# Side-chain replacements in a minibinder against a bacterial HU protein

The target is a bacterial HU family DNA-binding protein.

Target sequence: MNKSELVDKVANAADLSNAAAQKAVDALIDTVKTAVSSGDKVTLPGFGAWSRTERKARMGRNPRTGEPVQIAASKGVKFTAGAGFKSAVKS

Starting binder sequence: SMIDEQIDRDAEAMASKHAKIIVAANGDSKDEDNPYKGKDEEEGRKLFAKVMRAVLRALVEEES

Co-folded model of the target and the binder:
């Protein structure tokens, strides 16, 4: 399912125009991104949680030449499925 | 079903936690299509919950 298909489902379920539903989905996504970016954990007990991860800068190697290269510090996002969601998928 | 009830609870909880933030970010929008435009916190919370419920149900159905 892509974003456009999700927007169509939301429009129908929430009684919104397609344009309004697109803005609502964007606003929801931005809210989650903002919370996770600030280090907050977004938790939906029946579904799962989004959280931020961090990796420190370090030196790696070019596997072709063996030369040291700097790997920049980075941040990531992790989703952990909740037990209720895992149970629903298994059945 | 238990999954539908949990989706409803999750949507309400998330809407309650984030209603102030989403209304602050979107209530003053100049975009006529933004459905949060002009909404107060209570109206924004109801809209957020409705949208979140729809999203969660769509995601659960995709996984089935």
């Amino acid at each position: 399912m892509n974003k456009s298909e999700l927007v169509d489902k939301v429009a129908n379920a929430a009684d919104l125009s397609n344009a309004a539903a697109q803005k609502a989905v964007d606003a929801l996504i931005d809210t989650v991104k903002t919370a996770v970016s600030s280090g907050d954990k977004v938790t939906l007990p029946g579904f799962g949680a989004w959280s931020r991860t961090e990796r420190k800068a370090r030196m790696g190697r070019n596997p072709r030449t063996g030369e040291p290269v700097q790997i920049a510090a980075s941040k990531g996002v992790k989703f952990t499925a909740g037990a209720g969601f895992k149970s629903a998928v298994k059945s | 079903s238990m999954i539908d009830e949990q989706i409803d609870r999750d949507a309400e909880a998330m809407a309650s936690k984030h209603a102030k933030i989403i209304v602050a970010a979107n209530g003053d929008s100049k975009d006529e299509d933004n459905p949060y435009k002009g909404k107060d916190e209570e109206e924004g919370r109801k809209l957020f919950a409705k949208v979140m419920r729809a999203v969660l149900r769509a995601l659960v159905e995709e996984e089935s």

All structures and binding effects described here are computed predictions, and none has been measured.

## 1. p.Ser64Gln

The replacement p.Ser64Gln is predicted to leave the binder about as sticky toward the target as before. At the binder's C-terminus, serine has no stable partner, and the longer glutamine only grazes target Ala88. The starting sequence remains the template, the best design so far, on which each candidate is built.

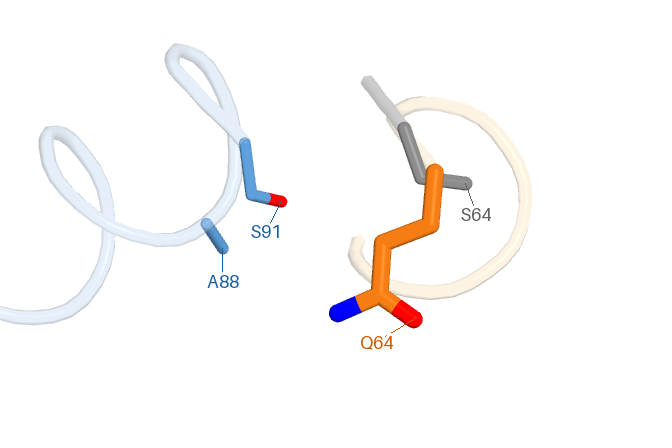
The p.Ser64Gln site with target Ala88 and Ser91, showing the old side chain in gray, the new in orange and target residues in blue. The close-ups each come from a single predicted structure, whose polar contacts are dashed; some don't hold up in repeat predictions, and the text doesn't count them.

## 2. p.Ile21Leu

With p.Ile21Leu, the candidate is expected to rank alongside the template. In helix 1, leucine reaches target Thr31 and Thr34, where isoleucine makes no lasting contact. The extra packing brings no evident advantage, and Ile21 stays.

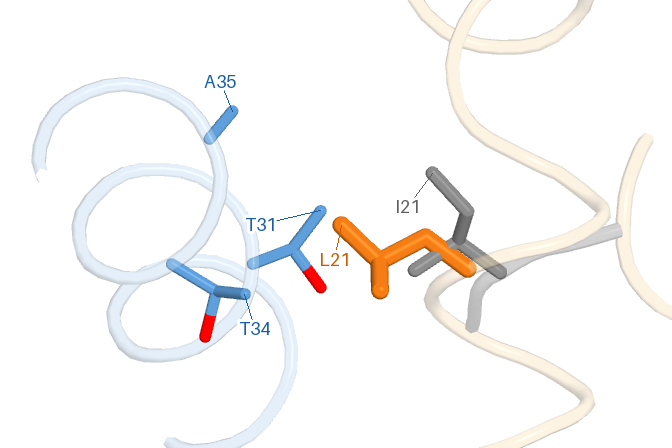
The p.Ile21Leu site with target Thr31, Thr34 and Ala35.

## 3. p.Gln6Met/p.Phe48Met/p.Ser64Gln

For p.Gln6Met/p.Phe48Met/p.Ser64Gln, predicted affinity is improved. In helix 1, Gln6 meets only target Gly46, whereas Met6 also reaches target Phe47 and Gly84. Met48 in helix 2 preserves the contact with target Leu28, and Gln64 brushes target Ala88 and Ser91. A flexible, nonpolar side chain plausibly suits the glycine and phenylalanine patch, although the effect of Met6 is not isolated. This candidate becomes the template.

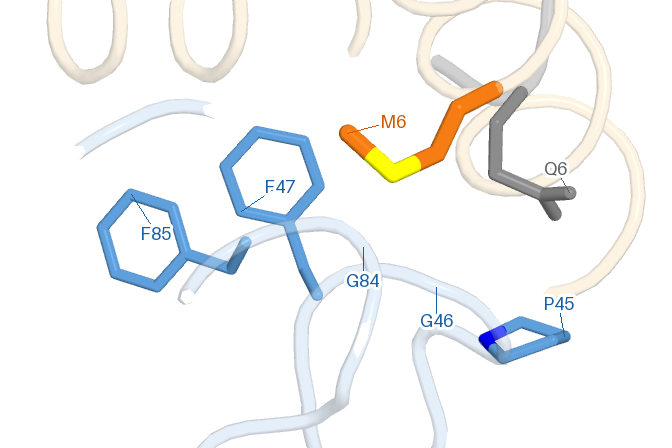
The p.Gln6Met site with target Pro45, Gly46, Phe47, Gly84 and Phe85.

## 4. p.His18Lys/p.Ala54Arg/p.Gln64Leu

Under p.His18Lys/p.Ala54Arg/p.Gln64Leu, modelled target engagement falls sharply, and no reliable complex emerges. In the template, His18 of helix 1 rests against target Val42, and Ala54 of helix 2 against target Val10. Long, charged side chains may fit poorly against these valines, but the cause cannot be assigned to one replacement. The template is kept.

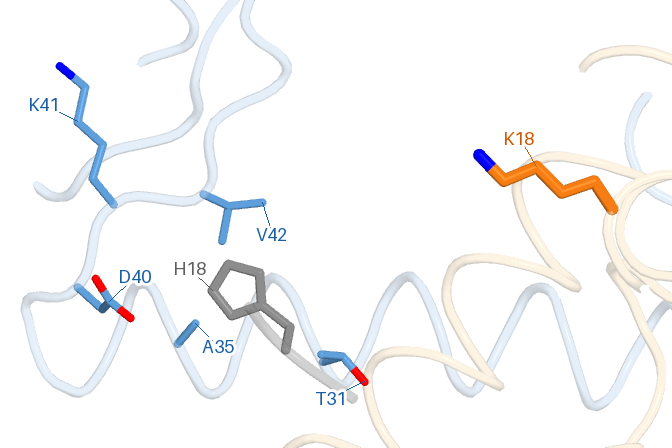
The p.His18Lys replacement laid onto the template's pose, with target Thr31, Ala35, Asp40, Lys41 and Val42.

## 5. p.Glu62Asp

The replacement p.Glu62Asp makes the modelled binder neither more nor less sticky. Near the end of helix 2, the shorter aspartate still touches target Met1 but loses glutamate's hydrogen bond to its backbone. That bond appears dispensable, and the template is unchanged.

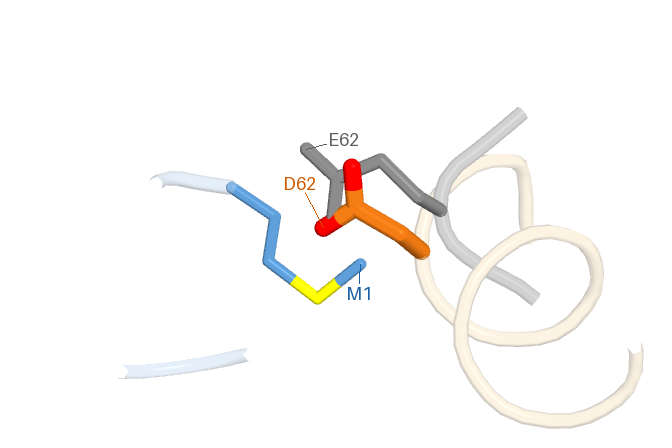
The p.Glu62Asp site with target Met1.

## 6. p.His18Met/p.Leu59Lys/p.Glu62Ala

With p.His18Met/p.Leu59Lys/p.Glu62Ala, the candidate is predicted to rank far below the template. Beforehand, His18 contacts target Val42, Leu59 grazes target Met1, and Glu62 bonds to that methionine's backbone. The candidate cannot be placed with confidence, so its contacts are unknown. A charge at the formerly nonpolar position 59 is one possible cause. All three replacements are dropped.

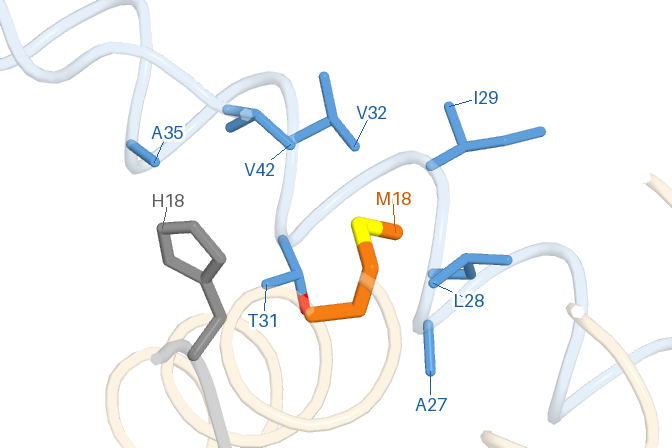
The p.His18Met replacement laid onto the template's pose, with target residues including Leu28, Thr31, Ala35 and Val42.

## 7. p.Glu62Pro

For p.Glu62Pro, computed affinity is greatly improved. Proline gives up both the packing and the hydrogen bond with target Met1. Binder Val55 also loses its packing against target Leu6, as does binder Glu63 against target Phe85 and Val89. These losses do not explain the gain. Proline restricts the backbone and might reshape the end of helix 2, but this is conjecture. The candidate becomes the template.

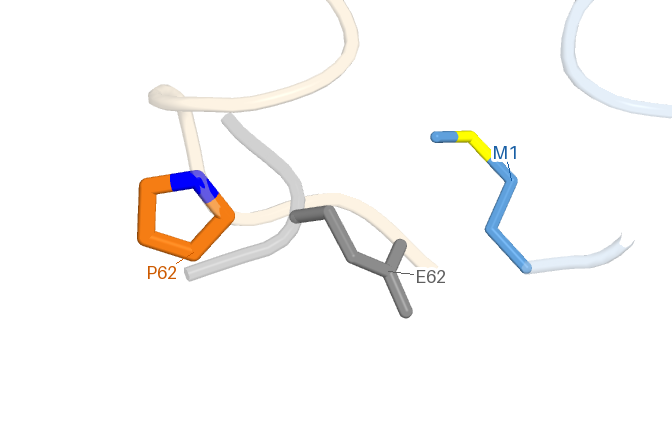
The p.Glu62Pro site with target Met1.

## 8. p.Ile21Phe/p.Tyr36Leu/p.Lys50Arg

Under p.Ile21Phe/p.Tyr36Leu/p.Lys50Arg, predicted engagement is reduced. Phe21 adds target Thr34 to an existing contact with target Thr31. In the binder's loop, however, Leu36 only skims target Ala27, on which tyrosine rests. Arg50 keeps lysine's hydrogen bond to the backbone of target Ala14 but loses the packing there. Looser coverage of these alanines may outweigh the added contact. The template stands.

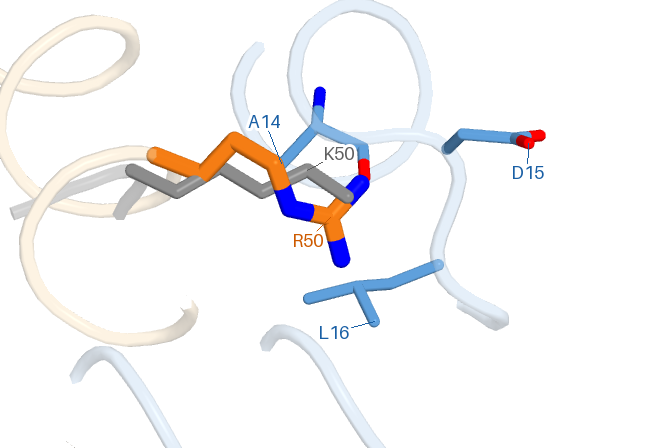
The p.Lys50Arg site with target Ala14, Asp15 and Leu16.

## 9. p.Tyr36Lys

The replacement p.Tyr36Lys is predicted to render the binder far less sticky, with no dependable bound arrangement. Tyrosine offers a broad ring to the methyl group of target Ala27. A flexible, charged lysine probably cannot supply that surface or support the loop in the same way. Tyr36 stays.

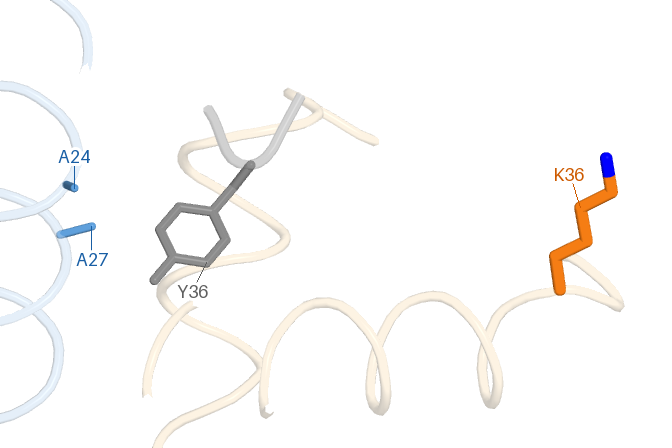
The p.Tyr36Lys replacement laid onto the template's pose, with target Ala24 and Ala27.

## 10. p.Glu63Ala

With p.Glu63Ala, the candidate is expected to bind about as well as the template. Glu63 in this template forms a salt bridge with target Lys9, whereas alanine has no steady partner. Exposed salt bridges often contribute little because water competes for both charges, which may apply here. The template is retained.

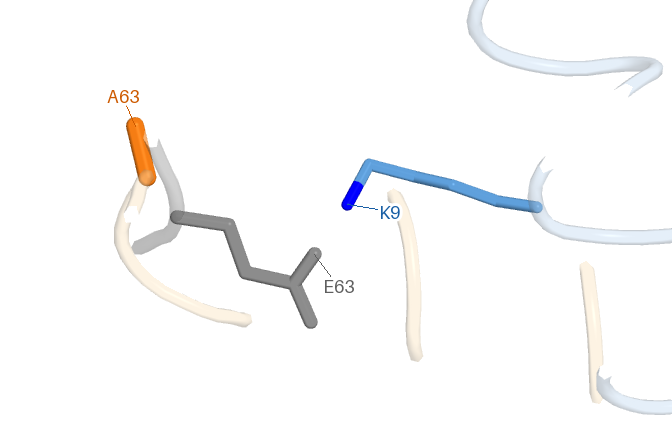
The p.Glu63Ala site with target Lys9.

## 11. p.Ala11Trp/p.Met14Phe/p.Val55Ile

For p.Ala11Trp/p.Met14Phe/p.Val55Ile, predicted affinity is severely compromised. Trp11 presses on target Leu28 and Leu44, where alanine only grazes the latter. Phe14 trades target Leu44 for Leu28 and Val42, and Ile55 turns light contacts into packing against target Leu6, Val25 and Leu28. Meanwhile, binder Asp10 loses its packing against target Leu44 and Gly46 and its hydrogen bond to the backbone of target Phe47. The added bulk may lever helix 1 out of position. None of the three is kept.

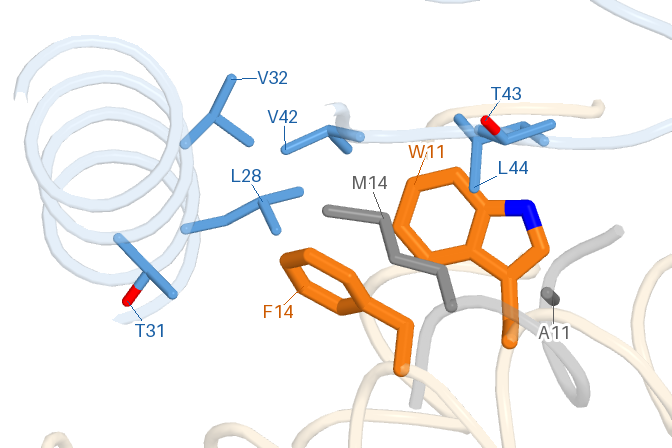
The p.Ala11Trp/p.Met14Phe sites with target residues including Leu28, Val42 and Leu44.

## 12. p.His18Tyr/p.Pro62Asp/p.Glu63Ala

Under p.His18Tyr/p.Pro62Asp/p.Glu63Ala, modelled engagement improves. Tyr18 keeps histidine's contact with target Val42, adds target Thr31 and Ala35, and hydrogen-bonds to target Asp40. A ring tipped with a hydroxyl seems well matched to this largely nonpolar patch with an acidic rim.

Asp62 restores contact with target Met1, Ala63 exchanges the salt bridge for packing against target Phe85, and binder Gln64 gains a hydrogen bond to the backbone of target Ala88. The credit belongs to the set, which becomes the template.

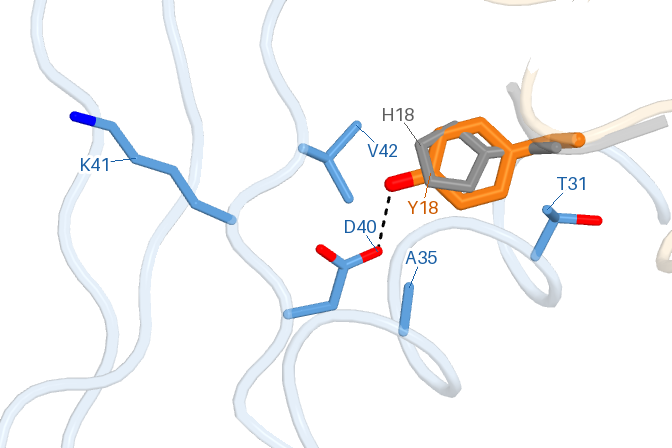
The p.His18Tyr site with target Thr31, Ala35, Asp40, Lys41 and Val42.

## 13. p.Ile3Phe/p.Ile21Gly/p.Asn26Phe

The combination p.Ile3Phe/p.Ile21Gly/p.Asn26Phe leaves predicted stickiness about the same. In helix 1, Phe3 adds target Ser87 to the contact with target Ala88. Phe26 lies against target Ala27 and Asp30, where asparagine only brushes the alanine, and Gly21 gives up a faint contact with target Thr31. The effects may be small or may cancel, and the template is kept.

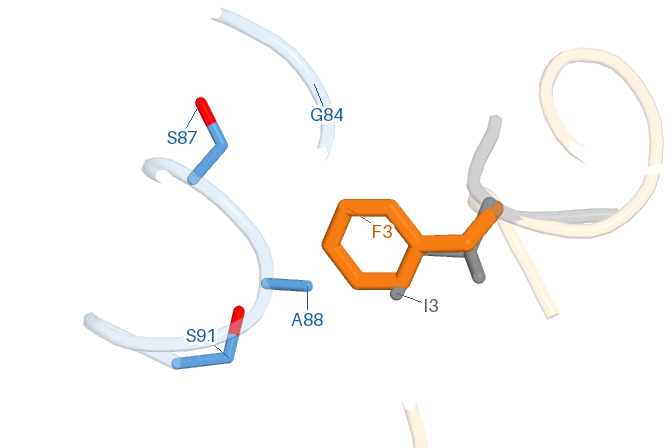
The p.Ile3Phe site with target Gly84, Ser87, Ala88 and Ser91.

## 14. p.Leu59Met/p.Ala63Gln/p.Gln64Trp

With p.Leu59Met/p.Ala63Gln/p.Gln64Trp, computed binding ranks far below that of the template. Binder residue 59 shifts from target Phe47 to Phe85, Gln63 loses alanine's contact with target Phe85, and Trp64 loses the bond to target Ala88. Further back, binder Lys50, Met52 and Val55 also lose interactions, suggesting that much of helix 2 is unsettled. The set is discarded.

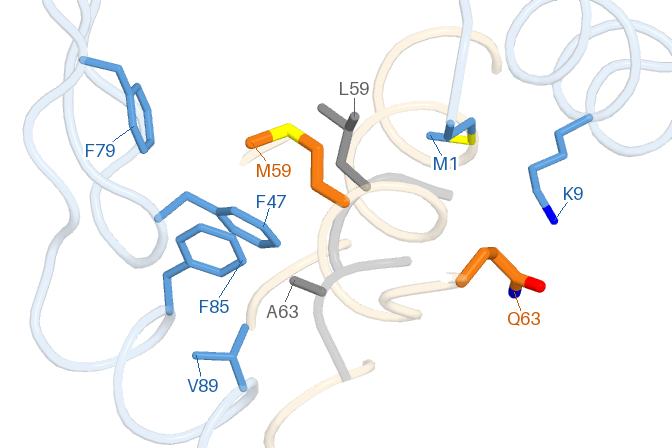
The p.Leu59Met/p.Ala63Gln sites with target residues including Met1, Phe47, Phe85 and Val89.

## 15. p.Asp10Glu/p.Tyr18Asn/p.Asp62Glu

For p.Asp10Glu/p.Tyr18Asn/p.Asp62Glu, expected affinity is heavily compromised. Asp10 hydrogen-bonds to the backbone of target Gly46 and Phe47, while the longer Glu10 keeps only the first bond. Of tyrosine's four partners, Asn18 retains only target Thr31. Glu62 adds a bond to the backbone of target Met1, which apparently cannot offset the losses along helix 1. The template stands.

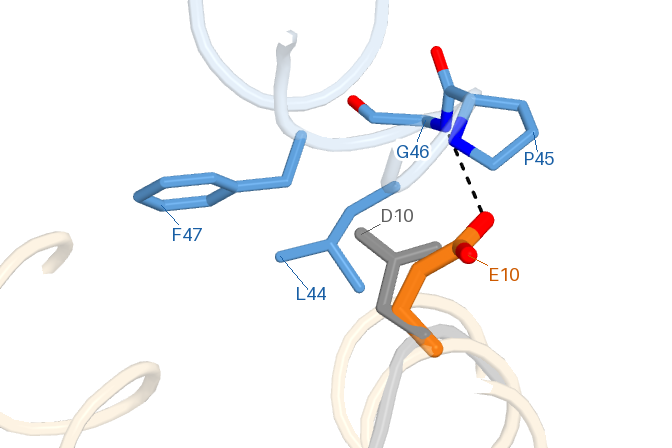
The p.Asp10Glu site with target Leu44, Pro45, Gly46 and Phe47.

## 16. p.Ile3Arg/p.Lys50Phe/p.Leu56Glu

Under p.Ile3Arg/p.Lys50Phe/p.Leu56Glu, predicted engagement declines. Arg3 loosens the contact with target Ala88, and Phe50 touches target Ala14 without lysine's hydrogen bond. Like leucine, Glu56 meets target Phe47, but placing a carboxylate against a nonpolar ring probably carries a desolvation cost. None is carried forward.

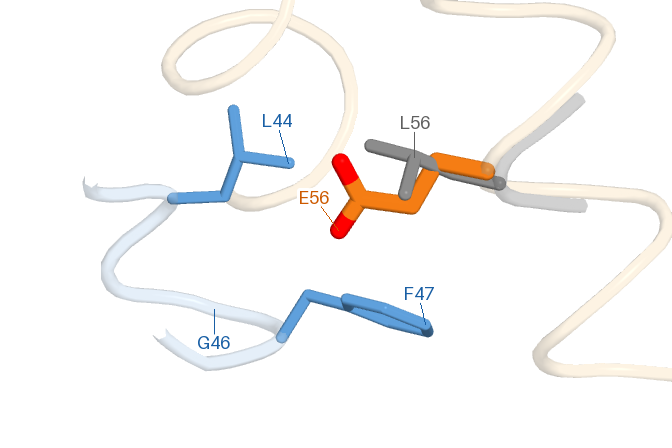
The p.Leu56Glu site with target Leu44, Gly46 and Phe47.

## 17. p.Leu56Phe

The replacement p.Leu56Phe renders the modelled binder much less sticky. Phenylalanine keeps leucine's contact with target Phe47 and adds target Leu44. However, binder Met52 loses that same leucine, and binder Asp10 loses target Pro45. The larger ring seems to crowd its neighbours, and Leu56 stays.

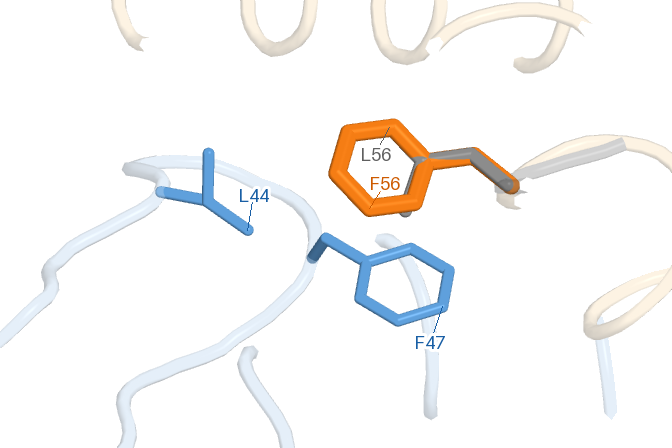
The p.Leu56Phe site with target Leu44 and Phe47.

## 18. p.Asp10His

With p.Asp10His, the candidate is predicted to rank far below the template. Histidine still lies against target Leu44 and Pro45, but one hydrogen bond to the backbone of target Pro45 replaces those to target Gly46 and Phe47. Binder Lys17 also loses its salt bridge with target Asp40. A short carboxylate is probably better shaped to accept bonds from this stretch of backbone. Asp10 stays.

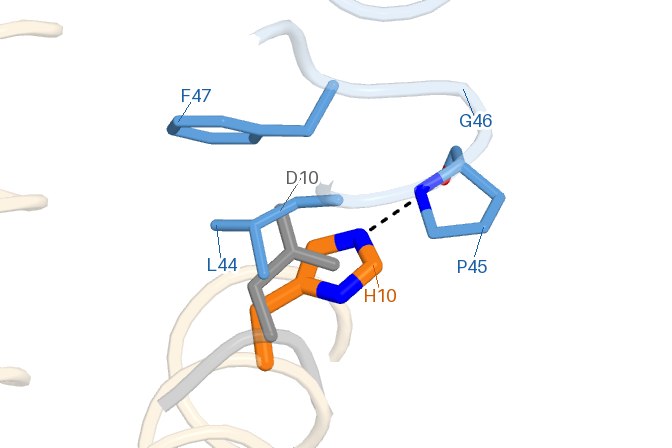
The p.Asp10His site with target Leu44, Pro45, Gly46 and Phe47.

## The resulting design

Candidate 12 is the best overall, with a confidently modelled interface and far better predicted binding than the start. Its net replacements are p.Gln6Met/p.His18Tyr/p.Phe48Met/p.Glu62Asp/p.Glu63Ala/p.Ser64Gln.

Final binder sequence: SMIDEMIDRDAEAMASKYAKIIVAANGDSKDEDNPYKGKDEEEGRKLMAKVMRAVLRALVEDAQ

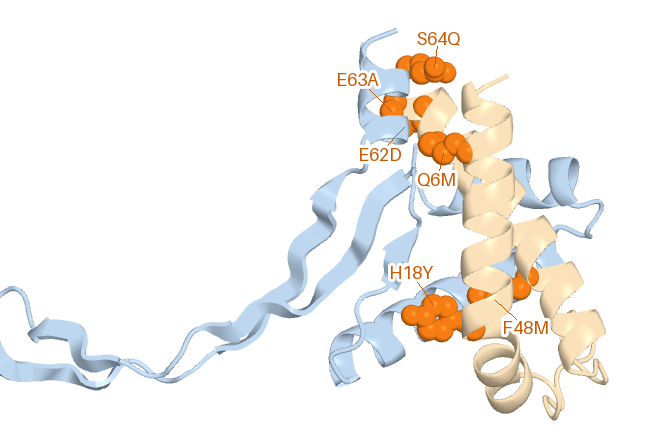
The final complex, with the target pale blue, the binder pale orange and side chains that differ from the start as orange spheres.

## What this target wants from a binder

The predictions favor a closely fitted nonpolar face with a few precise polar anchors. On helix 1, they favor aspartate at position 10, bonded to the backbone of target Gly46 and Phe47. Met6 against target Gly46 and Gly84, and Tyr18 spanning target Thr31, Ala35, Asp40 and Val42, also appear suitable, though each is supported only in combination. In the loop, Tyr36 is favored over lysine for covering target Ala27.

On helix 2, the favored design uses medium-sized nonpolar residues, Met52, Val55, Leu56 and Leu59, to cover target Leu28, Leu44 and Phe47. Binder position 62 accepts aspartate or proline and does not seem to need a hydrogen bond.

The predictions argue against new charges facing nonpolar target residues, and against extra bulk in the packed centre, most clearly at binder position 56. Added contacts tend not to help when they displace the interactions of binder Asp10 or Met52.